Interviewer: The target is a nuclear transport factor 2 family protein from Xanthomonadales.

Target sequence: MRDPRAGRIGRQGDDIAFVPRDERLHGRTLEEVAMDRDQANALWKLEERFWLGSADFYAAHLAEHALMVLPPPAGMLDRQATIESIGAGARWRRVSFEARHAVTGSPTTAVLAYMAHAERDAPGSTYRAQCSSTYVHEQGQWRLLLHQQTPTAQTDADKG

Starting binder: SKEVFELLEKLVEKFKKEKKKNPNLSKEDLIKKVIPILPLNFGISDEEPLKKAKEYIDELIAQG

Modelled complex:
């Protein structure tokens, strides 16, 4: 584990001792959002491919028990329902991610959180959603276990 | 939107073919397949677009 805290704490040895007298750790915990930069980049590329990708891509990269968490009435979709739904229509033409967060809880688990901006061919049809995705590393690859979207309303007369 | 209506046309056409093979299929079964497509592929989650989609499905089914 590469960890700025571990560089200090691991040398002191025993338990996972915070640096309790170090006030800089109090305001933000870099390790809570830290991830190997190459790994994070790979996951962000994988996330984009899920937005733009086909049903075949989903079938290859969804975990066996994957769940999608969507606004009602769609609600919860299992793996099969997700693949069927993705395959039924055209995909997003373009997507970008803002307010990115990437964290890991273990060597085989990662979470992305972000604001998505997705567009179709029609002018003024920008879709915005607050999203999260949980990935698990299985058999040499990252697979999507959970994806959640919560649409956000544009607050003003943001053009459409 | 035009893209949504074109998708609904394809789905209803497929539904009619499948219903000949399985007469127990219902419009509700079709709607269950449509509902997740709207947010995933079109970003549509509001009641009005869903209502319009259901109304258009009714029209397409009535055409025979």

All structures and outcomes here are computed, with nothing measured in a lab.

The first round changes binder Pro39 to Phe. In helix 2, the proline only grazes target Leu70, Ala74, Trp92 and Gln149. Does this reduce predicted affinity?

Designer: No, it raises it greatly. The ring rests against target Leu70, Pro71, Gln149 and Pro151, probably filling a largely nonpolar patch that proline leaves open. This becomes the reference, the design to beat.

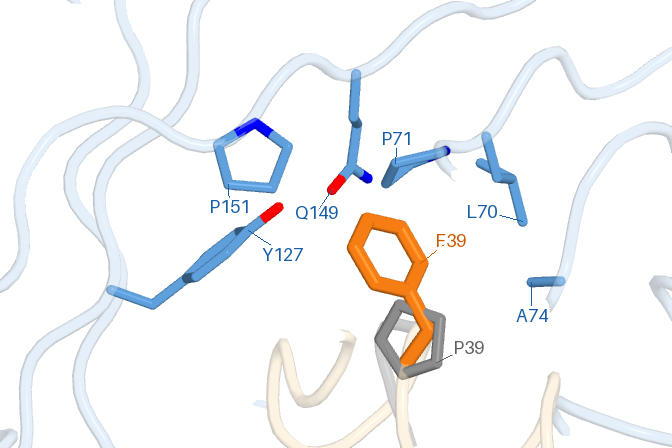
Pro39 to Phe near target Leu70, Pro71, Gln149 and Pro151, with the old side chain gray, the new one orange and target residues blue. Dashes in these pictures mark polar contacts in a single prediction; the text counts only contacts that most of the models share.

Interviewer: Binder Asn41, in helix 2, hydrogen-bonds to target Arg91 and the Ser85 backbone, and touches Gly89 and Ala90. Asn41 to Glu would impair predicted recognition. True?

Designer: True, severely, and no reliable binding arrangement emerges. Glutamate cannot donate a side-chain hydrogen bond, which may matter beside backbone carbonyls.

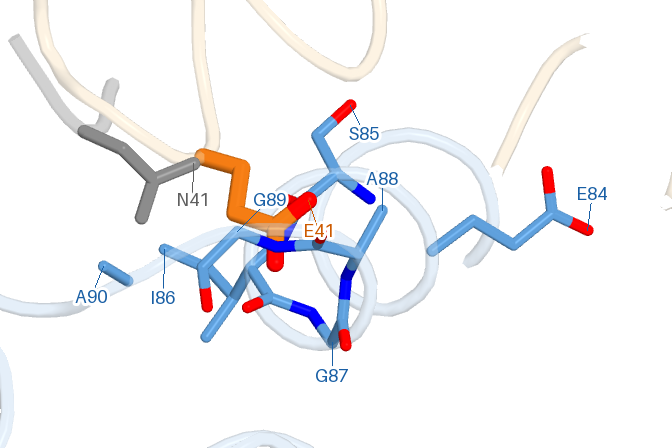
Asn41 to Glu, overlaid on the earlier pose, near target Ser85, Gly89 and Ala90.

Interviewer: Next come binder Leu25 to Ala, in a loop without lasting target contact, and Pro36 to Arg, where helix 2 touches target Leu77. Is predicted binding lost?

Designer: Yes, it declines sharply, although Arg36 keeps Leu77 and hydrogen-bonds to the target's Met76 backbone. The contacts don't explain it; either replacement might disturb the binder's fold.

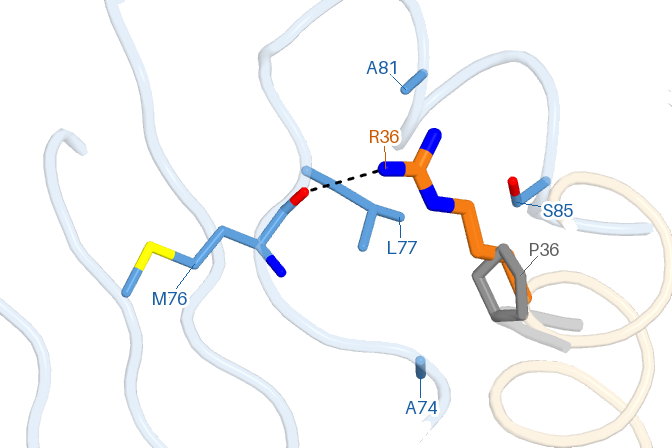
Pro36 to Arg near target Met76 and Leu77.

Interviewer: Take binder Lys10 to Phe, in helix 1 without steady target contact, and Ile37 to Val, where helix 2 meets target Ser85 and Ala88. Can this variant out-bind the reference in the prediction?

Designer: No, it roughly ties, and the reference stays. Phe10 remains off the interface, while Val37 keeps both contacts, perhaps because it branches like isoleucine.

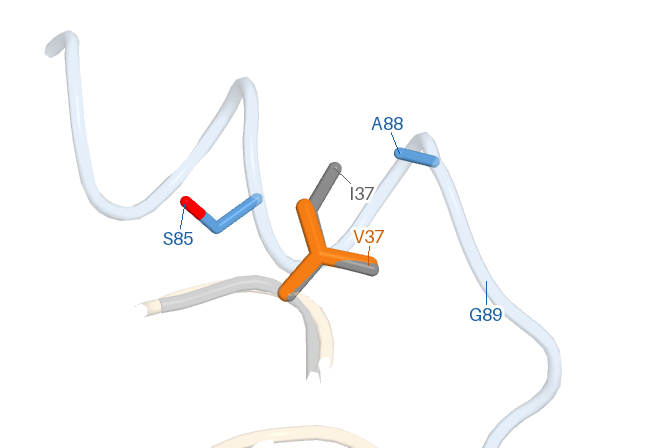
Ile37 to Val near target Ser85 and Ala88.

Interviewer: Now binder Phe39 to Tyr, on the target's Leu70 and Pro151 patch, and Leu40 to Phe, beside target Leu70 and Ile86. Do they reduce expected affinity?

Designer: Yes, greatly. Tyr39 adds hydrogen bonds to target Tyr127 and Gln149, and Phe40 reaches Met68, Leu77, Thr82 and Ser85. Crowding or the cost of burying a hydroxyl could outweigh those contacts, but neither replacement is isolated.

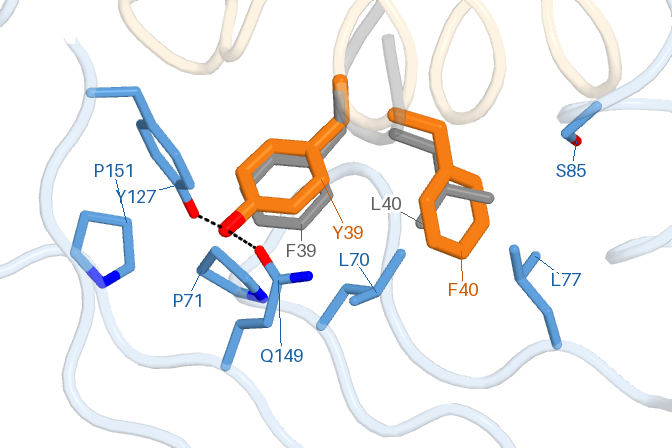
Phe39 to Tyr and Leu40 to Phe near target Leu70, Leu77, Tyr127 and Gln149.

Interviewer: Binder Ile37 lies against target Ser85 and Ala88. Ile37 to Gln would impair modelled recognition. True?

Designer: True, badly, leaving the binder's placement uncertain. Since valine is tolerated, this spot seems to favor a compact nonpolar side chain over a long polar one.

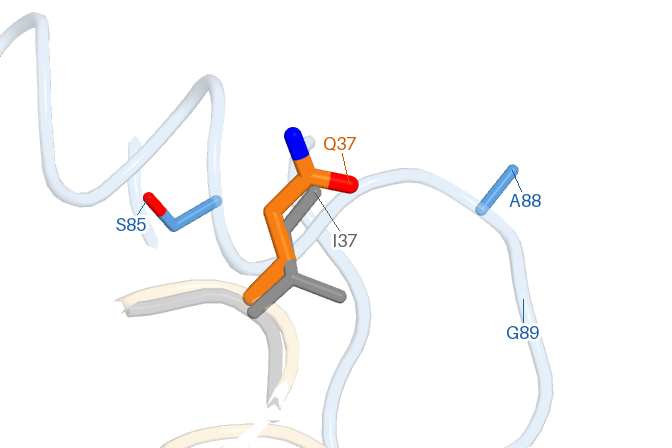
Ile37 to Gln near target Ser85 and Ala88.

Interviewer: Binder Gly43, in the loop after helix 2, brushes target Trp92 and Tyr127. Is predicted binding lost with Gly43 to Glu?

Designer: Yes, it falls steeply. Glu43 contacts both rings and forms a salt bridge with target Arg120, but binder Glu3 loses its own bridge to that arginine. The loop may also need glycine's backbone freedom.

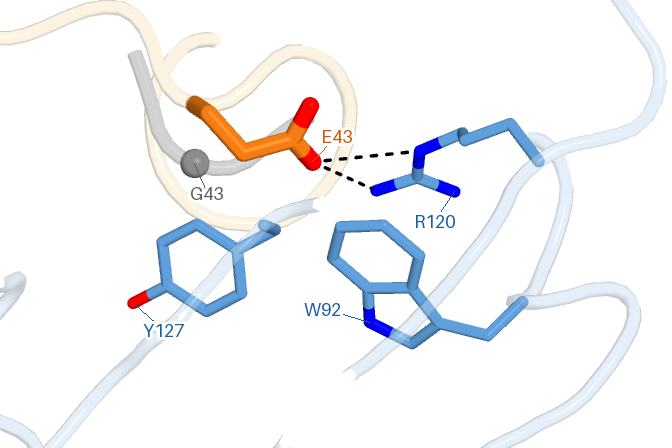
Gly43 to Glu near target Trp92, Arg120 and Tyr127.

Interviewer: Consider binder Ile35 to Val, where helix 2 touches target Pro73 and Ala74, with Leu40 to Trp, by target Leu70 and Ile86. Is this expected to out-bind the reference?

Designer: No, it falls short. Val35 keeps its contacts, and Trp40 extends to target Met68, Leu77 and Ser85, while binder Asn41 trades its Ser85 and Arg91 hydrogen bonds for one to Ala90. The big ring may displace its neighbor, though valine could contribute.

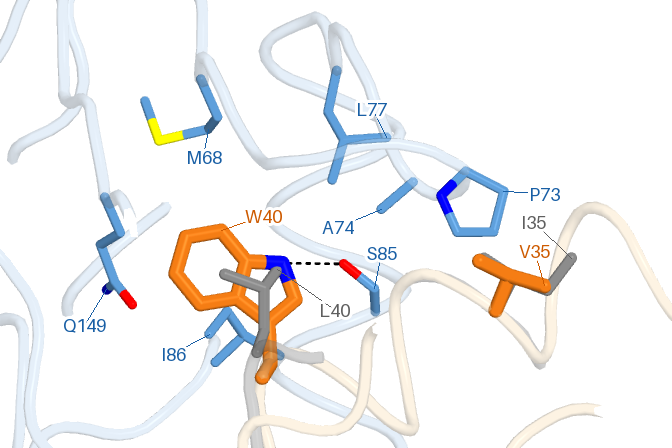
Ile35 to Val and Leu40 to Trp near target Met68, Pro73, Leu77 and Ser85.

Interviewer: Does binder Ile35 to Met, at that same contact with target Pro73 and Ala74, reduce predicted affinity?

Designer: Yes, it reduces it. Met35 retains only Pro73, and its flexible, unbranched chain may settle less snugly there.

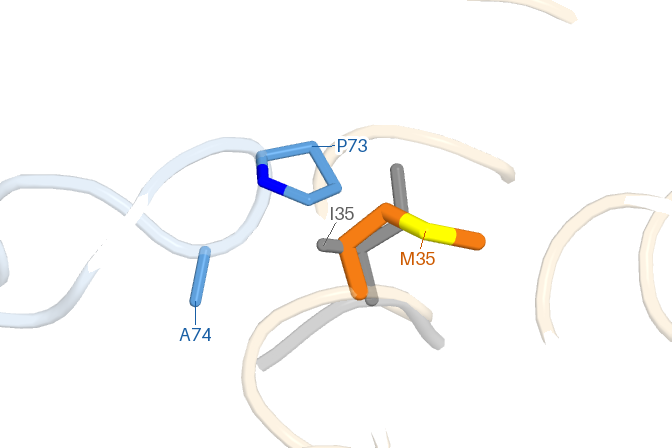
Ile35 to Met near target Pro73 and Ala74.

Interviewer: Binder Phe42, ending helix 2, leans on target Arg120. Phe42 to Asp would impair predicted recognition. True?

Designer: True, heavily. Despite its opposite charge, Asp42 hardly reaches Arg120, and binder Glu3 loses its salt bridge there. The arginine seems to prefer a broad face to lie against.

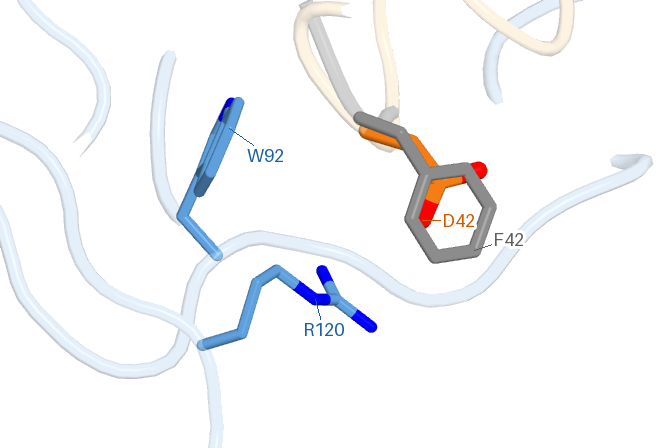
Phe42 to Asp near target Trp92 and Arg120.

Interviewer: Next are binder Ile35 to Leu, by target Pro73 and Ala74, and Asn41 to His, where asparagine hydrogen-bonds to target Ser85 and Arg91. Is modelled binding lost?

Designer: No, it's gained, and this pair joins the reference. His41 gives up Arg91 but hydrogen-bonds to the target backbone at Ser85, Ile86 and Ala90, which plausibly suits a ring able to donate and accept. Leu35 touches only Pro73, as methionine does. The credit can't be divided.

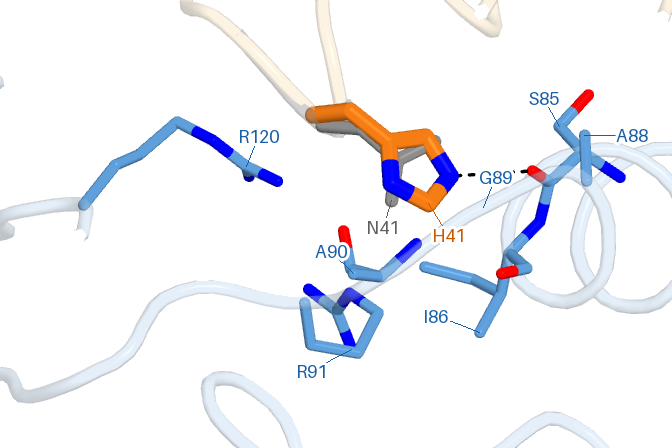
Asn41 to His near target Ser85, Ile86, Ala90 and Arg91.

Interviewer: Binder Glu3, in helix 1, pairs with target Arg120, close to Asp121. Binder Ser45, in the loop, skims target Pro71, Pro72, Pro73 and Pro151. Can Glu3 to Trp with Ser45 to Met out-bind the reference in the prediction?

Designer: No, it falls far short, without a dependable pose. Removing the salt bridge or enlarging the loop residue could be responsible.

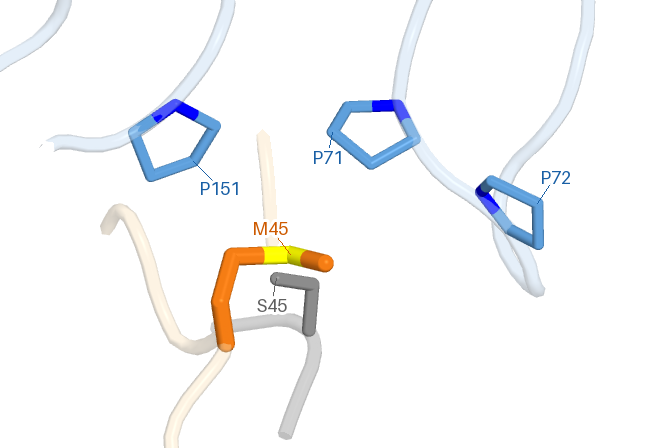
Ser45 to Met near target Pro71, Pro72 and Pro151.

Interviewer: How about binder Ile37 to Leu, at target Ser85 and Ala88, with Phe42 to Trp, at target Arg120? Do they reduce expected affinity?

Designer: Yes, greatly, and the complex becomes uncertain. Both remain hydrophobic, so the different branching or the larger ring may be the trouble.

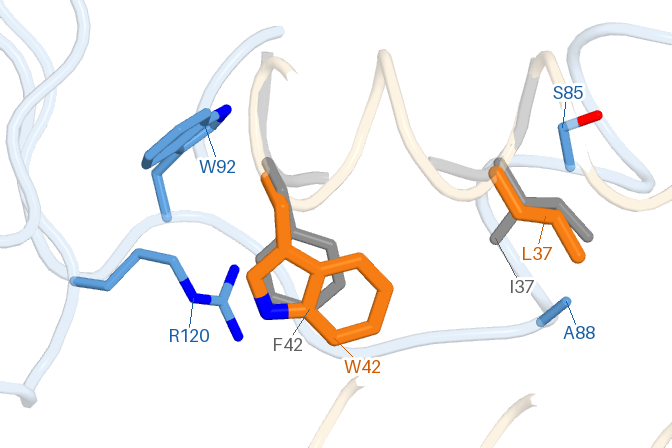
Ile37 to Leu and Phe42 to Trp near target Ser85, Ala88 and Arg120.

Interviewer: Binder Leu7, in helix 1, grazes target Ala88 and Gly89, while binder Phe39 covers target Leu70, Pro71, Gln149 and Pro151. Leu7 to Gln with Phe39 to Thr would impair predicted recognition. True?

Designer: True. Gln7 hydrogen-bonds to the Ala88 backbone, but Thr39 no longer reaches Gln149 or Pro151. That fits a need for the ring, although losing leucine may also matter.

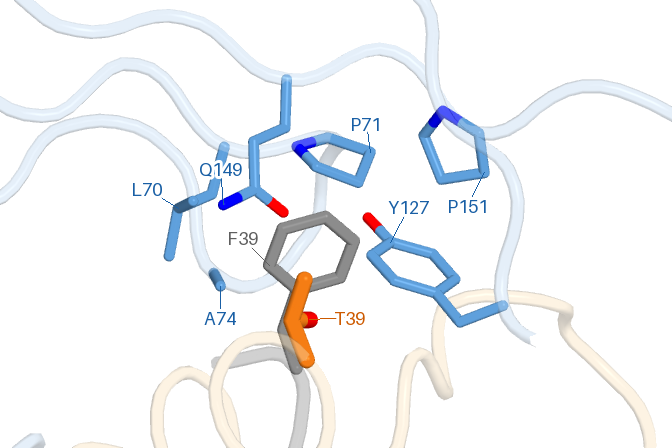
Phe39 to Thr near target Leu70, Pro71, Gln149 and Pro151.

Interviewer: Is predicted binding lost with binder Phe42 to Tyr, on target Arg120, and Ser45 to Asp, at the edge of the target's prolines?

Designer: Yes, it drops sharply. Tyr42 keeps Arg120, and Asp45 finds no charged partner. Binder Phe39 loses target Gln149 and binder Leu40 loses target Ile86, suggesting that either replacement, or both, shifts the central packing.

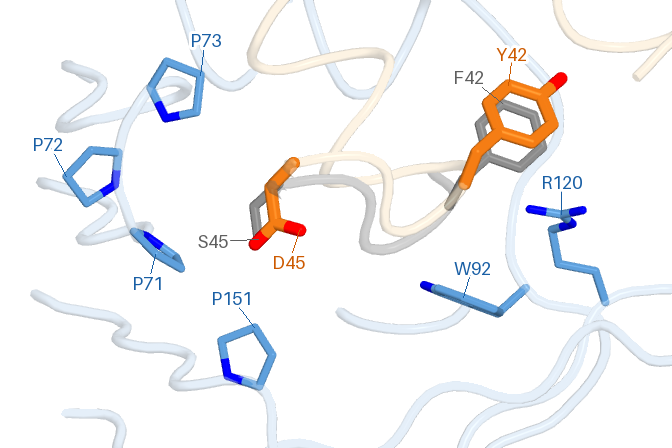
Phe42 to Tyr and Ser45 to Asp near target Pro72, Pro73 and Arg120.

Interviewer: Binder Leu7 has only light contact with target Ala88 and Gly89. Is Leu7 to Ala expected to out-bind the reference?

Designer: No, it falls short. Ala7 makes no lasting target contact. Leucine may help by covering that edge or by bracing the binder's helices.

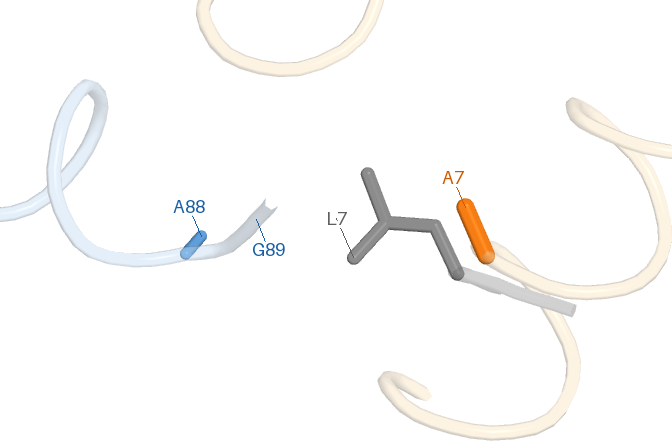
Leu7 to Ala near target Ala88 and Gly89.

Interviewer: Does binder Phe42 to Met, against target Arg120, with Ser45 to Trp, alongside the target's prolines, reduce modelled affinity?

Designer: Yes, by a lot. Met42 still touches Arg120 and Trp45 settles on target Pro151, so the contacts give no clear cause. Losing the aromatic face or crowding the loop might contribute.

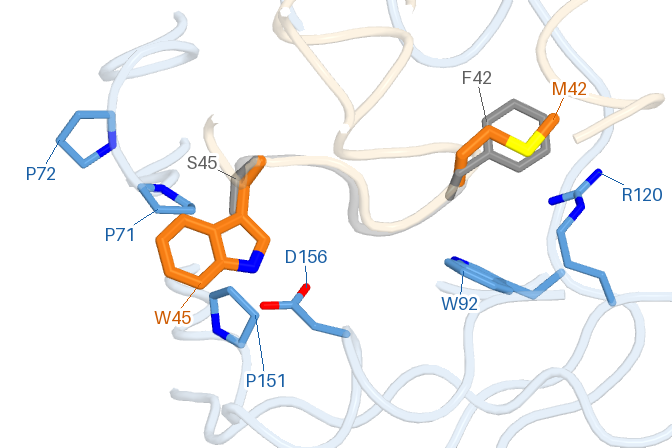
Phe42 to Met and Ser45 to Trp near target Arg120 and Pro151.

Interviewer: Binder Pro36 touches target Leu77, and binder His41 hydrogen-bonds to the target's Ser85, Ile86 and Ala90 backbone. Pro36 to Arg with His41 to Lys would impair predicted recognition. True?

Designer: True, severely, with no trustworthy placement. Lysine may be poorly suited near target Arg91 and Arg120, but Arg36 also appears in an earlier large decline, so blame is uncertain.

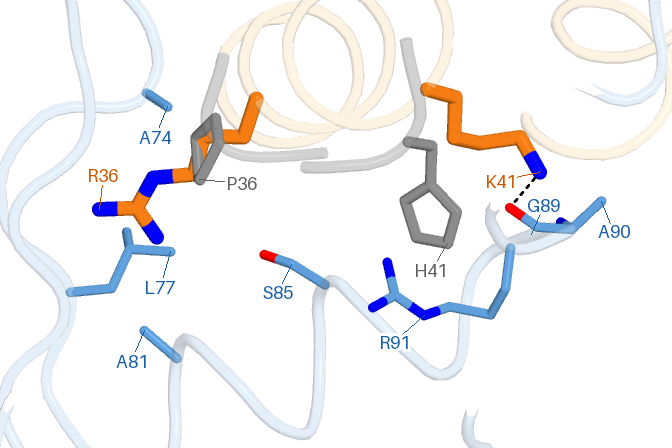
Pro36 to Arg and His41 to Lys near target Leu77, Ser85, Ala90 and Arg91.

Interviewer: Which design comes out best overall?

Designer: The one carrying Pro39 to Phe, Ile35 to Leu and Asn41 to His. It is predicted to bind far better than the start, with a confidently modelled interface.

Final binder: SKEVFELLEKLVEKFKKEKKKNPNLSKEDLIKKVLPILFLHFGISDEEPLKKAKEYIDELIAQG

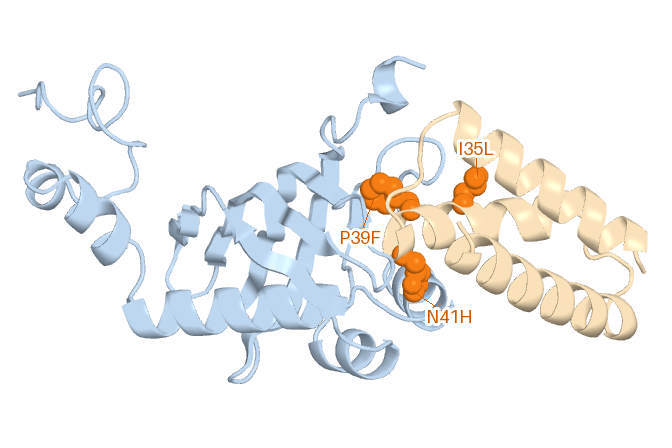
The final complex, with the target pale blue, the binder pale orange and side chains differing from the start as orange spheres.

Interviewer: What does this target want from a binder?

Designer: The predictions favor an interface carried by helix 2. Binder Phe39 fills the patch around target Leu70, Pro71 and Pro151, with Leu40 beside it on target Ile86. Binder position 41 suits a neutral hydrogen-bond donor, histidine or asparagine, facing the target backbone from Ser85 to Ala90. Position 37 favors isoleucine or valine, while Leu35 and Pro36 cover target Pro73 and Leu77. Target Arg120 is best met by binder Phe42 and Glu3, and binder Leu7 is worth keeping.

The predictions disfavor acidic residues at binder positions 41 to 43, glutamine at 37 and methionine at 35. Larger residues at 36, 40 and 45 also fare poorly, though only in paired replacements. Extra contacts alone are no guarantee of better predicted binding.